# An antibody interface with APE_0939, mutation by mutation

The target is UPF0248 protein APE_0939 from Aeropyrum pernix: MGRRRSDIYEAVRRVLNYPLEDRGDYSIVYRHRVEGVGEVLREARLESVARVDKWAVHLVNGDSIPLHRIVEIRGPRGETVWRRGLGWLEDLSSRRRTAD

The starting binder is an antibody Fv: VH: EVQLLESGGGLVQPGGSLRLSCAASGFTFSNFAMSWVRQAPGKGLEWVSSISGSGRSTYYADSVKGRFTISRDNSKNTLYLQMNSLRAEDTAVYYCARYPQGIVPGPEGDVVWGQGTTVTVSS VL: QAVLTQPASLSASPGASASLTCTLRSGISVESFMVYWYQQKPGSPPQYLLRYKSDSEKQQGSGVPSRFSGSKDASANAGILLISGLQSEDEADYYCMIITLTGDVFGGGTKLTVL

The predicted pose of the binder on its target:
């Protein structure tokens, strides 16, 4: 229980705190329940994240995404960077980009 | 209507330079990552370069690293490819393409291709 | 070793189905990737057909007939484009593509002939 939240929490914190030049173009993919339809996947850009705690990612618009609903972190072209069950598919340090 | 229109192709000698442009319309350009893809005569599709919506992340095929520079001007809705030190093997039709925006249904979920511009590198 | 392998050609009769495969090399799993599919007719730019990662994570291109569909064969490590009810206008080159962390990769393409 706490380990699952810790793994997701650490993944999101790591992306938010790493000095990526294009952090705002990364996104979090999560399950969202729609009445009458079931669960669908939705996406939130990291630029819209105000903070993360051990319960949720909190967006600047006031919405919150519970950590247990997060399935993937994607890079700027939609590529998978981190996925639940697989972990990191690339070390973020290999993405050390400077603005030129 | 979403449109991508490439220009700037032509005939150039080896070692020369060209700048390709791709004019985008019908969508919010800055929300979309973009790419250049080329096709040599009688050959398949080859990815060349990509750029994030913000323009901060750039990606290059090994065959063009150090010679080509991708850029964008979001105020002009235009994507660019600066090609330097051109070689005969760079001869191709060059397409610009738009990545989809996330997992959104509808037209913003489409990949969109331009019509292409021809680059010929010949002595 | 090519990252994506497609058969060079495939033939099928009008009204039949064609199953076009896009096989990833060993060491990378098709389950991790969204597989994109494009159609290209002679003298024309490529056109987007669809993309498929899973039944819950897929998208049909605008205007693309429902007889085109995507799937995966995990045991073969392959993406699949299925074209049912083949029509003469389906004769074209078909490319698959994946987006990796370092760049995009296209398959070599399959020339589909409809007899």
């Amino acid at each position: 229980m706490g380990r699952r939240r810790s793994d997701i929490y650490e993944a999101v914190r790591r992306v938010l705190n790493y000095p990526l030049e294009d952090r705002g173009d990364y996104s979090i993919v999560y399950r969202h329940r729609v009445e009458g339809v079931g669960e669908v996947l939705r996406e939130a850009r990291l630029e819209s994240v105000a903070r993360v705690d051990k319960w949720a990612v909190h967006l600047v618009n006031g919405d919150s995404i519970p950590l247990h609903r997060i399935v993937e972190i994607r890079g700027p072209r939609g590529e998978t960077v981190w996925r639940r069950g697989l972990g990191w598919l690339e070390d973020l340090s290999s993405r050390r980009r400077t603005a030129d | 209507e979403v449109q991508l229109l490439e220009s700037g192709g032509g005939l150039v000698q080896p070692g020369g330079s060209l700048r390709l442009s791709c004019a985008a319309s019908g969508f919010t350009f800055s929300n979309f990552a973009m790419s250049w893809v080329r096709q040599a005569p009688g050959k398949g599709l080859e990815w060349v370069s990509s750029i994030s919506g913000s323009g901060r992340s750039t990606y290059y095929a090994d065959s063009v690293k150090g010679r080509f520079t991708i850029s964008r001007d979001n105020s002009k809705n235009t994507l660019y490819l600066q090609m330097n030190s051109l070689r005969a093997e760079d001869t191709a039709v060059y397409y610009c393409a738009r990545y989809p925006q996330g997992i959104v249904p509808g037209p913003e979920g489409d990949v969109v291709w331009g019509q292409g511009t021809t680059v010929t590198v010949s002595s | 070793q090519a990252v994506l392998t497609q058969p060079a050609s495939l033939s099928a009769s009008p009204g039949a189905s064609a199953s076009l495969t896009c096989t990833l090399r060993s060491g990378i799993s098709v389950e991790s990737f969204m597989v994109y599919w494009y159609q290209q007719k002679p003298g024309s730019p490529p056109q987007y057909l669809l993309r498929y990662k899973s039944d819950s994570e897929k998208q049909q291109g605008s205007g693309v007939p429902s007889r085109f569909s995507g799937s995966k064969d995990a045991s073969a490590n392959a993406g699949i484009l299925l074209i049912s009810g083949l029509q003469s206008e389906d004769e074209a080159d078909y490319y698959c593509m994946i987006i990796t962390l370092t760049g995009d990769v296209f398959g070599g393409g399959t020339k589909l002939t409809v007899l």

Binder residues are marked HC (heavy chain) or LC (light chain), and unmarked residues belong to the target. Numbering runs sequentially along each chain, without an antibody numbering scheme. All structures and binding outcomes here come from a model, and none is measured.

The site is rich in charges. Helical Glu21, Asp22 and Asp25 face the binder's CDR-H2 loop, and a strand carrying Leu41, Arg42 and Glu43 meets CDR-H3. Arg77, on a target loop, sits between the antibody chains and forms a salt bridge with LC Asp104. Each mutant is made from, and compared with, the best design so far, called the incumbent.

## The strand from Leu41 to Glu43

What happens when HC p.Ile103Arg puts a positive charge in CDR-H3?

Prediction: Computed binding goes down. HC Ile103 rests against Leu41 and Arg42 while its backbone hydrogen-bonds to Glu43. The mutant has no reliable pose, so repulsion from Arg42 is only a possible explanation.

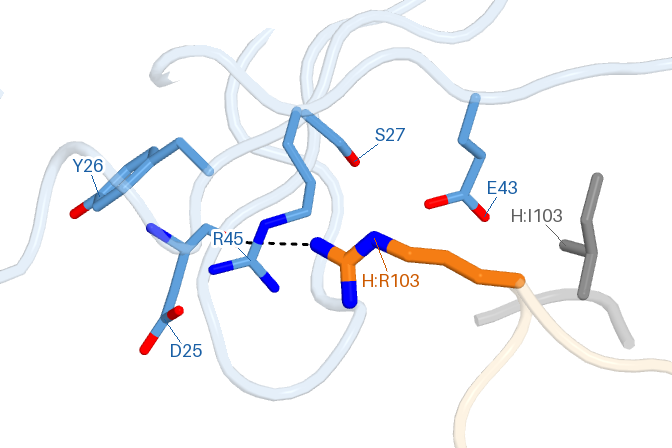
HC p.Ile103Arg is shown near target Glu43 and Arg45, with the old binder laid onto the new pose, the old side chain gray, the new one orange and target residues blue. These views use one predicted model apiece and draw its polar contacts as dashes; the text counts only contacts that most of the models share.

How does HC p.Ile103Leu, which swaps one isomer for another, compare?

Prediction: It ranks worse. Leucine still meets Leu41 but loses Arg42 and the backbone bond to Glu43. Moving the side chain's branch point may seat the loop less well in this design, despite new polar contacts elsewhere.

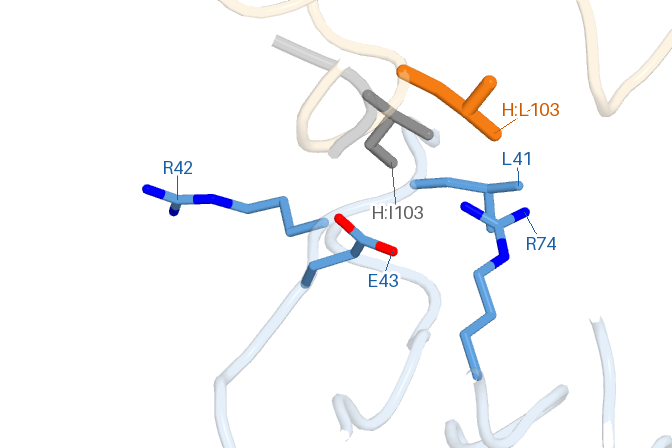
HC p.Ile103Leu is shown with target Leu41, Arg42, Glu43 and Arg74.

## The acidic patch and the Arg77 loop

What does HC p.Ser52Asn do in CDR-H2?

Prediction: Predicted affinity decreases sharply. HC Ser52 hydrogen-bonds to Asp25 and lies against Pro76. The model cannot place the mutant with confidence, but the larger amide may not fit a space that suits a hydroxyl.

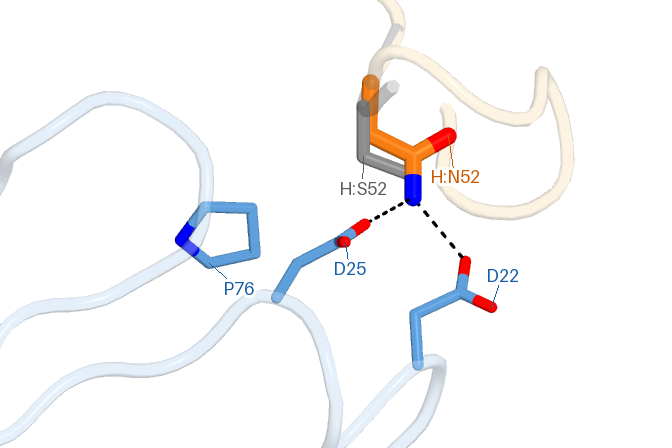
HC p.Ser52Asn is shown with target Asp22, Asp25 and Pro76.

What follows when LC p.Leu101Pro constrains the backbone of CDR-L3?

Prediction: The mutant probably ranks worse. Proline keeps leucine's backbone hydrogen bond to Arg77 and its contact with Glu90, but gives up Val81. Across the interface, HC Ile103 loses its packing against Leu41 and Arg42, which may contribute.

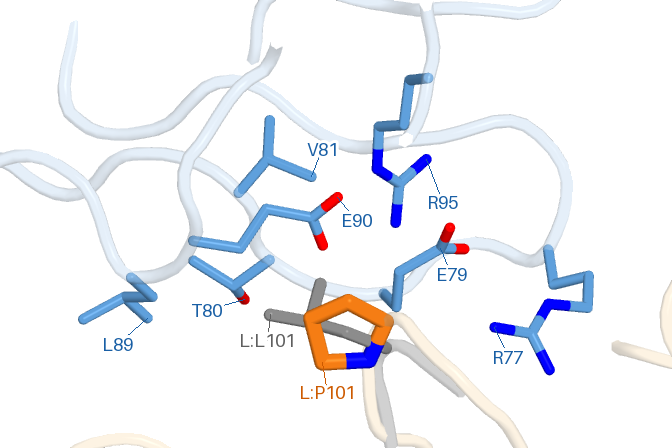
LC p.Leu101Pro is shown with target Arg77, Val81, Leu89 and Glu90.

How does a lysine beside the acidic patch, HC p.Ser54Lys, fare?

Prediction: Computed binding is about the same, and the incumbent stays. Serine's hydrogen bond to Asp25 gives way to simple packing, and the lysine lies near positively charged Arg45. HC Arg56 gains a salt bridge to Asp22 while HC Ser57 loses hold of it, so gains and losses may cancel.

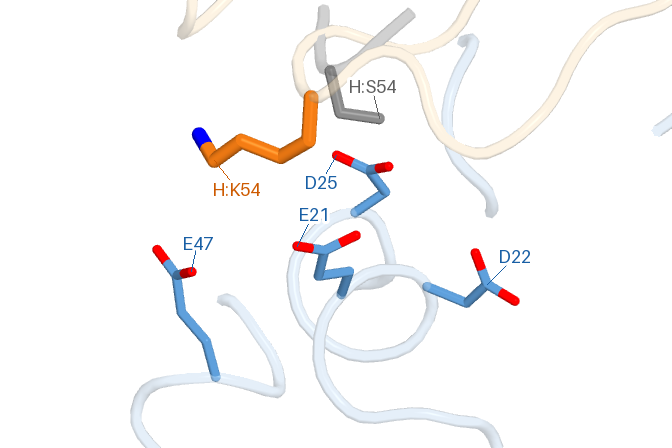
HC p.Ser54Lys is shown with target Glu21, Asp22 and Asp25.

What if LC p.Leu101Asp brings an acid into CDR-L3?

Prediction: The calculation strongly disfavors it. Leucine touches Val81 and Glu90 and bonds to Arg77 through its backbone, whereas the mutant yields no dependable pose. A carboxylate would plausibly be a poor neighbor for both nonpolar Val81 and acidic Glu90.

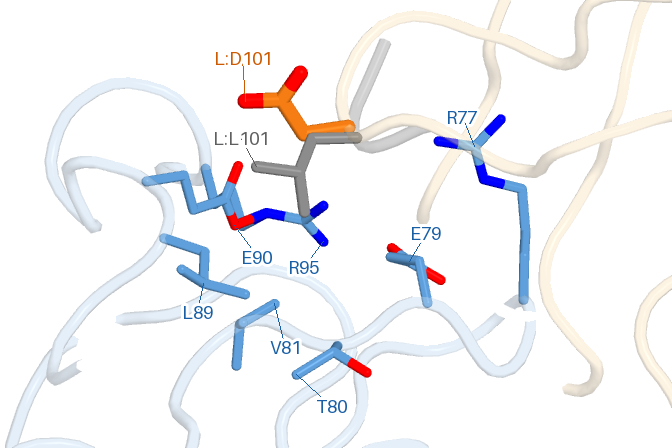
LC p.Leu101Asp is shown with target Arg77, Val81 and Glu90.

What comes of trading a CDR-H2 ring for a branched chain in HC p.Tyr59Ile?

Prediction: By the model, this mutant is less likely to bind. Both side chains touch Arg77, but the pose shifts, separating HC Tyr99 from Arg77 and HC Ser57 from Asp22. A flat ring may support the arginine in a way that isoleucine cannot.

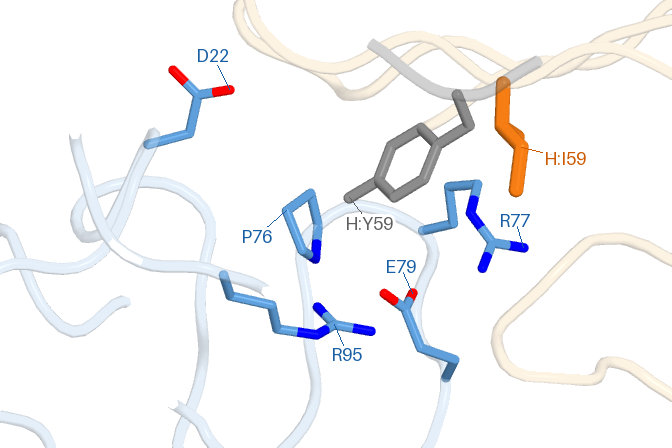
HC p.Tyr59Ile is shown with target Asp22, Pro76 and Arg77.

How does the same loop respond to losing a charge through HC p.Arg56Asn?

Prediction: Predicted affinity decreases. Arginine lies along Glu21 and Asp22, while asparagine reaches only Asp22, and packing against Leu41 and Arg42 is lost elsewhere. A long, positive side chain seems to suit this acidic patch. The starting design remains the incumbent.

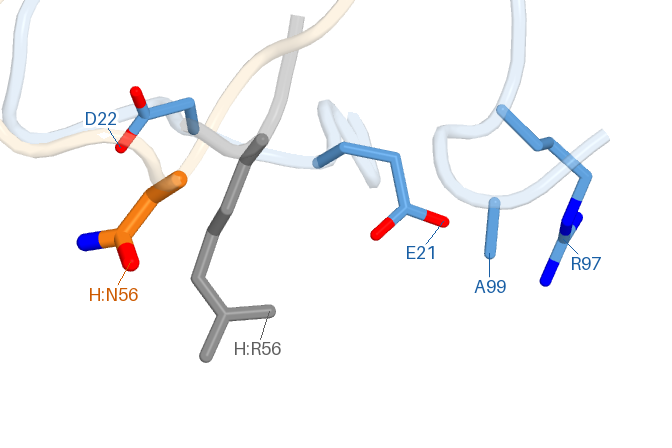
HC p.Arg56Asn is shown with target Glu21 and Asp22.

## The rim of the interface

What does LC p.Ser32Ile do at the edge of the site, in CDR-L1?

Prediction: Computed binding goes up, and this mutant becomes the incumbent. Serine only grazes Thr80 and Leu86, and isoleucine also brushes Arg83 and Leu89. These contacts are light, but covering the leucines with a nonpolar side chain may account for the gain.

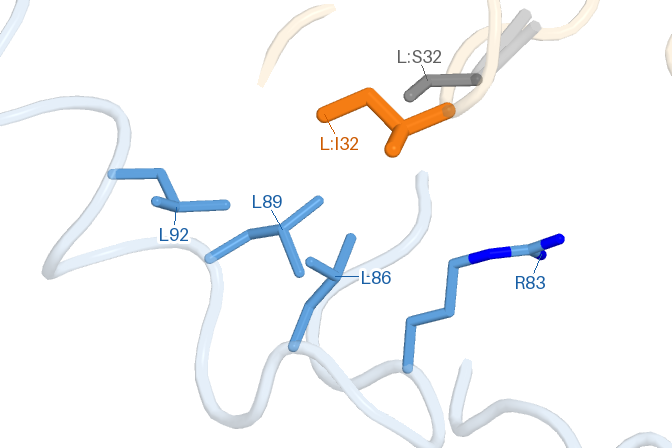
LC p.Ser32Ile is shown with target Arg83, Leu86, Leu89 and Leu92.

What is the effect of a proline in CDR-H3, HC p.Gln101Pro?

Prediction: The ranking hardly moves, and the mutation is not kept. Glutamine only skims Arg45, and proline makes no lasting target contact, suggesting that this side chain contributes little.

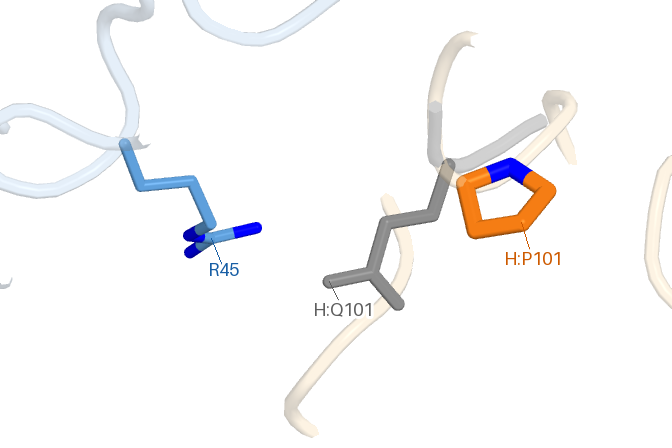
HC p.Gln101Pro is shown with target Arg45.

How does LC p.Leu101Pro fare with LC Ile32 in place?

Prediction: It is favored by the calculation and carried forward. Proline again gives up Val81, while keeping the incumbent's contacts with Leu89 and Glu90 and the backbone bond to Arg77. LC Ile32 now settles against Arg83. Only LC position 32 distinguishes this mutant from the earlier one with the same proline, so the value of a stiffer CDR-L3 appears to depend on the neighboring loop.

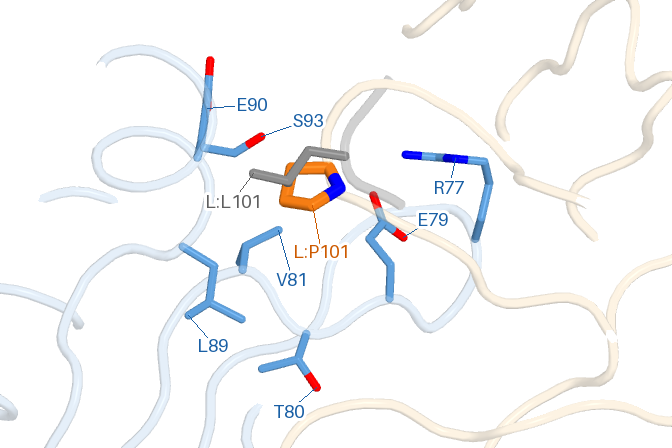
LC p.Leu101Pro is shown with target Arg77, Val81, Leu89, Glu90 and Ser93.

What happens when LC p.Ser56Leu enlarges a side chain in CDR-L2?

Prediction: Predicted affinity increases, and the mutation joins the incumbent. Serine scarcely reaches Leu41, whereas leucine packs against it. Burying nonpolar surface between the leucines is the likely benefit.

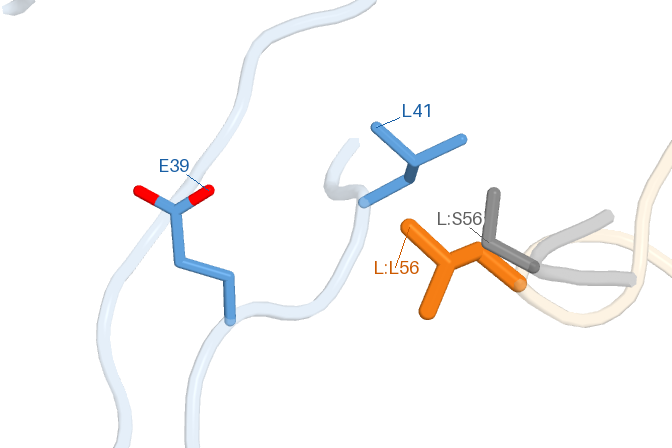
LC p.Ser56Leu is shown with target Glu39 and Leu41.

## CDR-H3 between Glu43 and Arg77

What does adding an aromatic ring through HC p.Gly102Tyr do?

Prediction: The mutant ranks worse. Glycine makes only glancing contact with Glu43. Tyrosine touches Arg77 and Gly78 and hydrogen-bonds to the Arg77 backbone, but HC Ile103 loses its backbone bond and packing with Glu43, and HC Arg56 loses a salt bridge to Glu21. The new contacts seem to be worth less than those they displace.

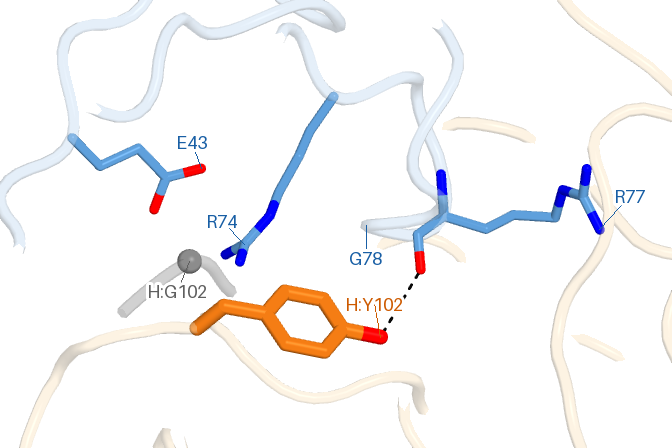
HC p.Gly102Tyr is shown with target Glu43, Arg74, Arg77 and Gly78.

How does HC p.Ile103Leu behave alongside the altered light chain?

Prediction: Computed binding is essentially unchanged, so isoleucine stays. In the incumbent it touches Val29 and Glu43, while leucine touches Leu41, Arg42 and Glu43. This time the backbone bond to Glu43 survives, which may explain why the earlier penalty disappears.

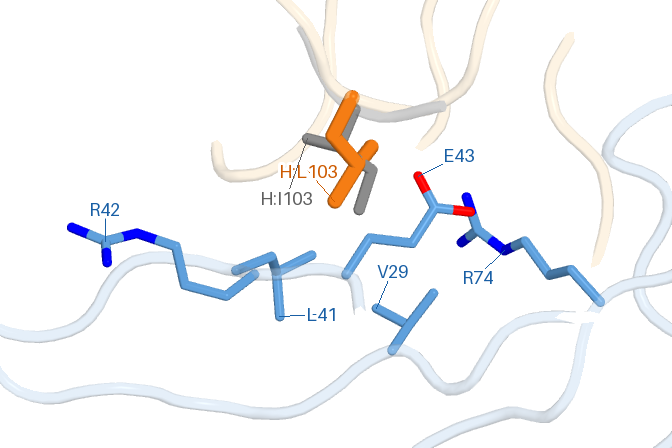
HC p.Ile103Leu is shown with target Val29, Leu41, Arg42 and Glu43.

What if HC p.Tyr99Asp places an opposite charge next to Arg77?

Prediction: Computed binding goes down. Aspartate forms a salt bridge with Arg77 in place of tyrosine's packing, but HC Ala33 loses contact with that arginine, and HC Ser52 loses Asp25 and Pro76. Since Arg77 already has a partner in LC Asp104, another acid may not repay the loss of the ring and the cost of shedding water.

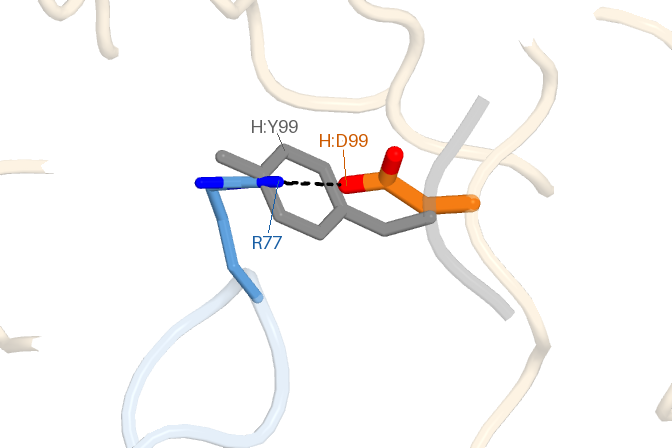
HC p.Tyr99Asp is shown with target Arg77.

## The whole interface

The best design carries LC p.Ser32Ile/p.Ser56Leu/p.Leu101Pro. It ranks far better than the start in the calculation, and its interface is predicted with confidence.

Its sequence is: VH: EVQLLESGGGLVQPGGSLRLSCAASGFTFSNFAMSWVRQAPGKGLEWVSSISGSGRSTYYADSVKGRFTISRDNSKNTLYLQMNSLRAEDTAVYYCARYPQGIVPGPEGDVVWGQGTTVTVSS VL: QAVLTQPASLSASPGASASLTCTLRSGISVEIFMVYWYQQKPGSPPQYLLRYKSDLEKQQGSGVPSRFSGSKDASANAGILLISGLQSEDEADYYCMIITPTGDVFGGGTKLTVL

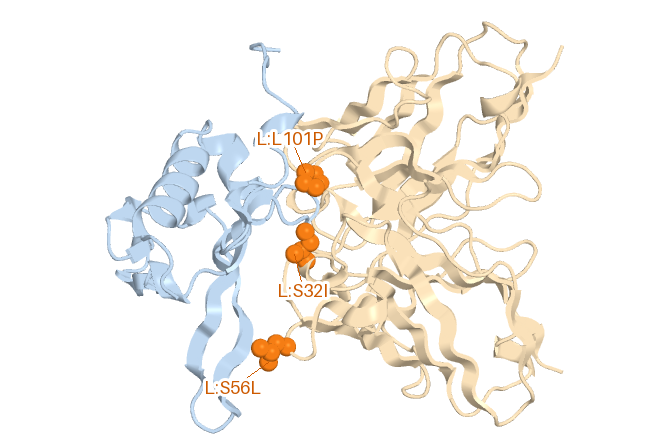
The final complex is shown with the target pale blue, the binder pale orange and the side chains that differ from the start as orange spheres.

The predictions favor a binder that surrounds Arg77 with aromatic rings at HC Tyr59 and HC Tyr99, an acid at LC Asp104 and backbone hydrogen bonds from CDR-L3. At the acidic patch they favor small HC Ser52 and long, positive HC Arg56. Along the strand, they prefer HC Gly102 followed by a nonpolar residue at HC position 103 that keeps its backbone bond to Glu43.

The computed gains come from the light chain: nonpolar LC Ile32 beside Leu86 and Leu89, LC Leu56 against Leu41, and LC Pro101 once LC Ile32 is present. The predictions argue against arginine at HC position 103, aspartate at LC position 101, asparagine at HC position 52 and a bulky ring at HC position 102. They also disfavor giving up either tyrosine beside Arg77, even in exchange for a salt bridge.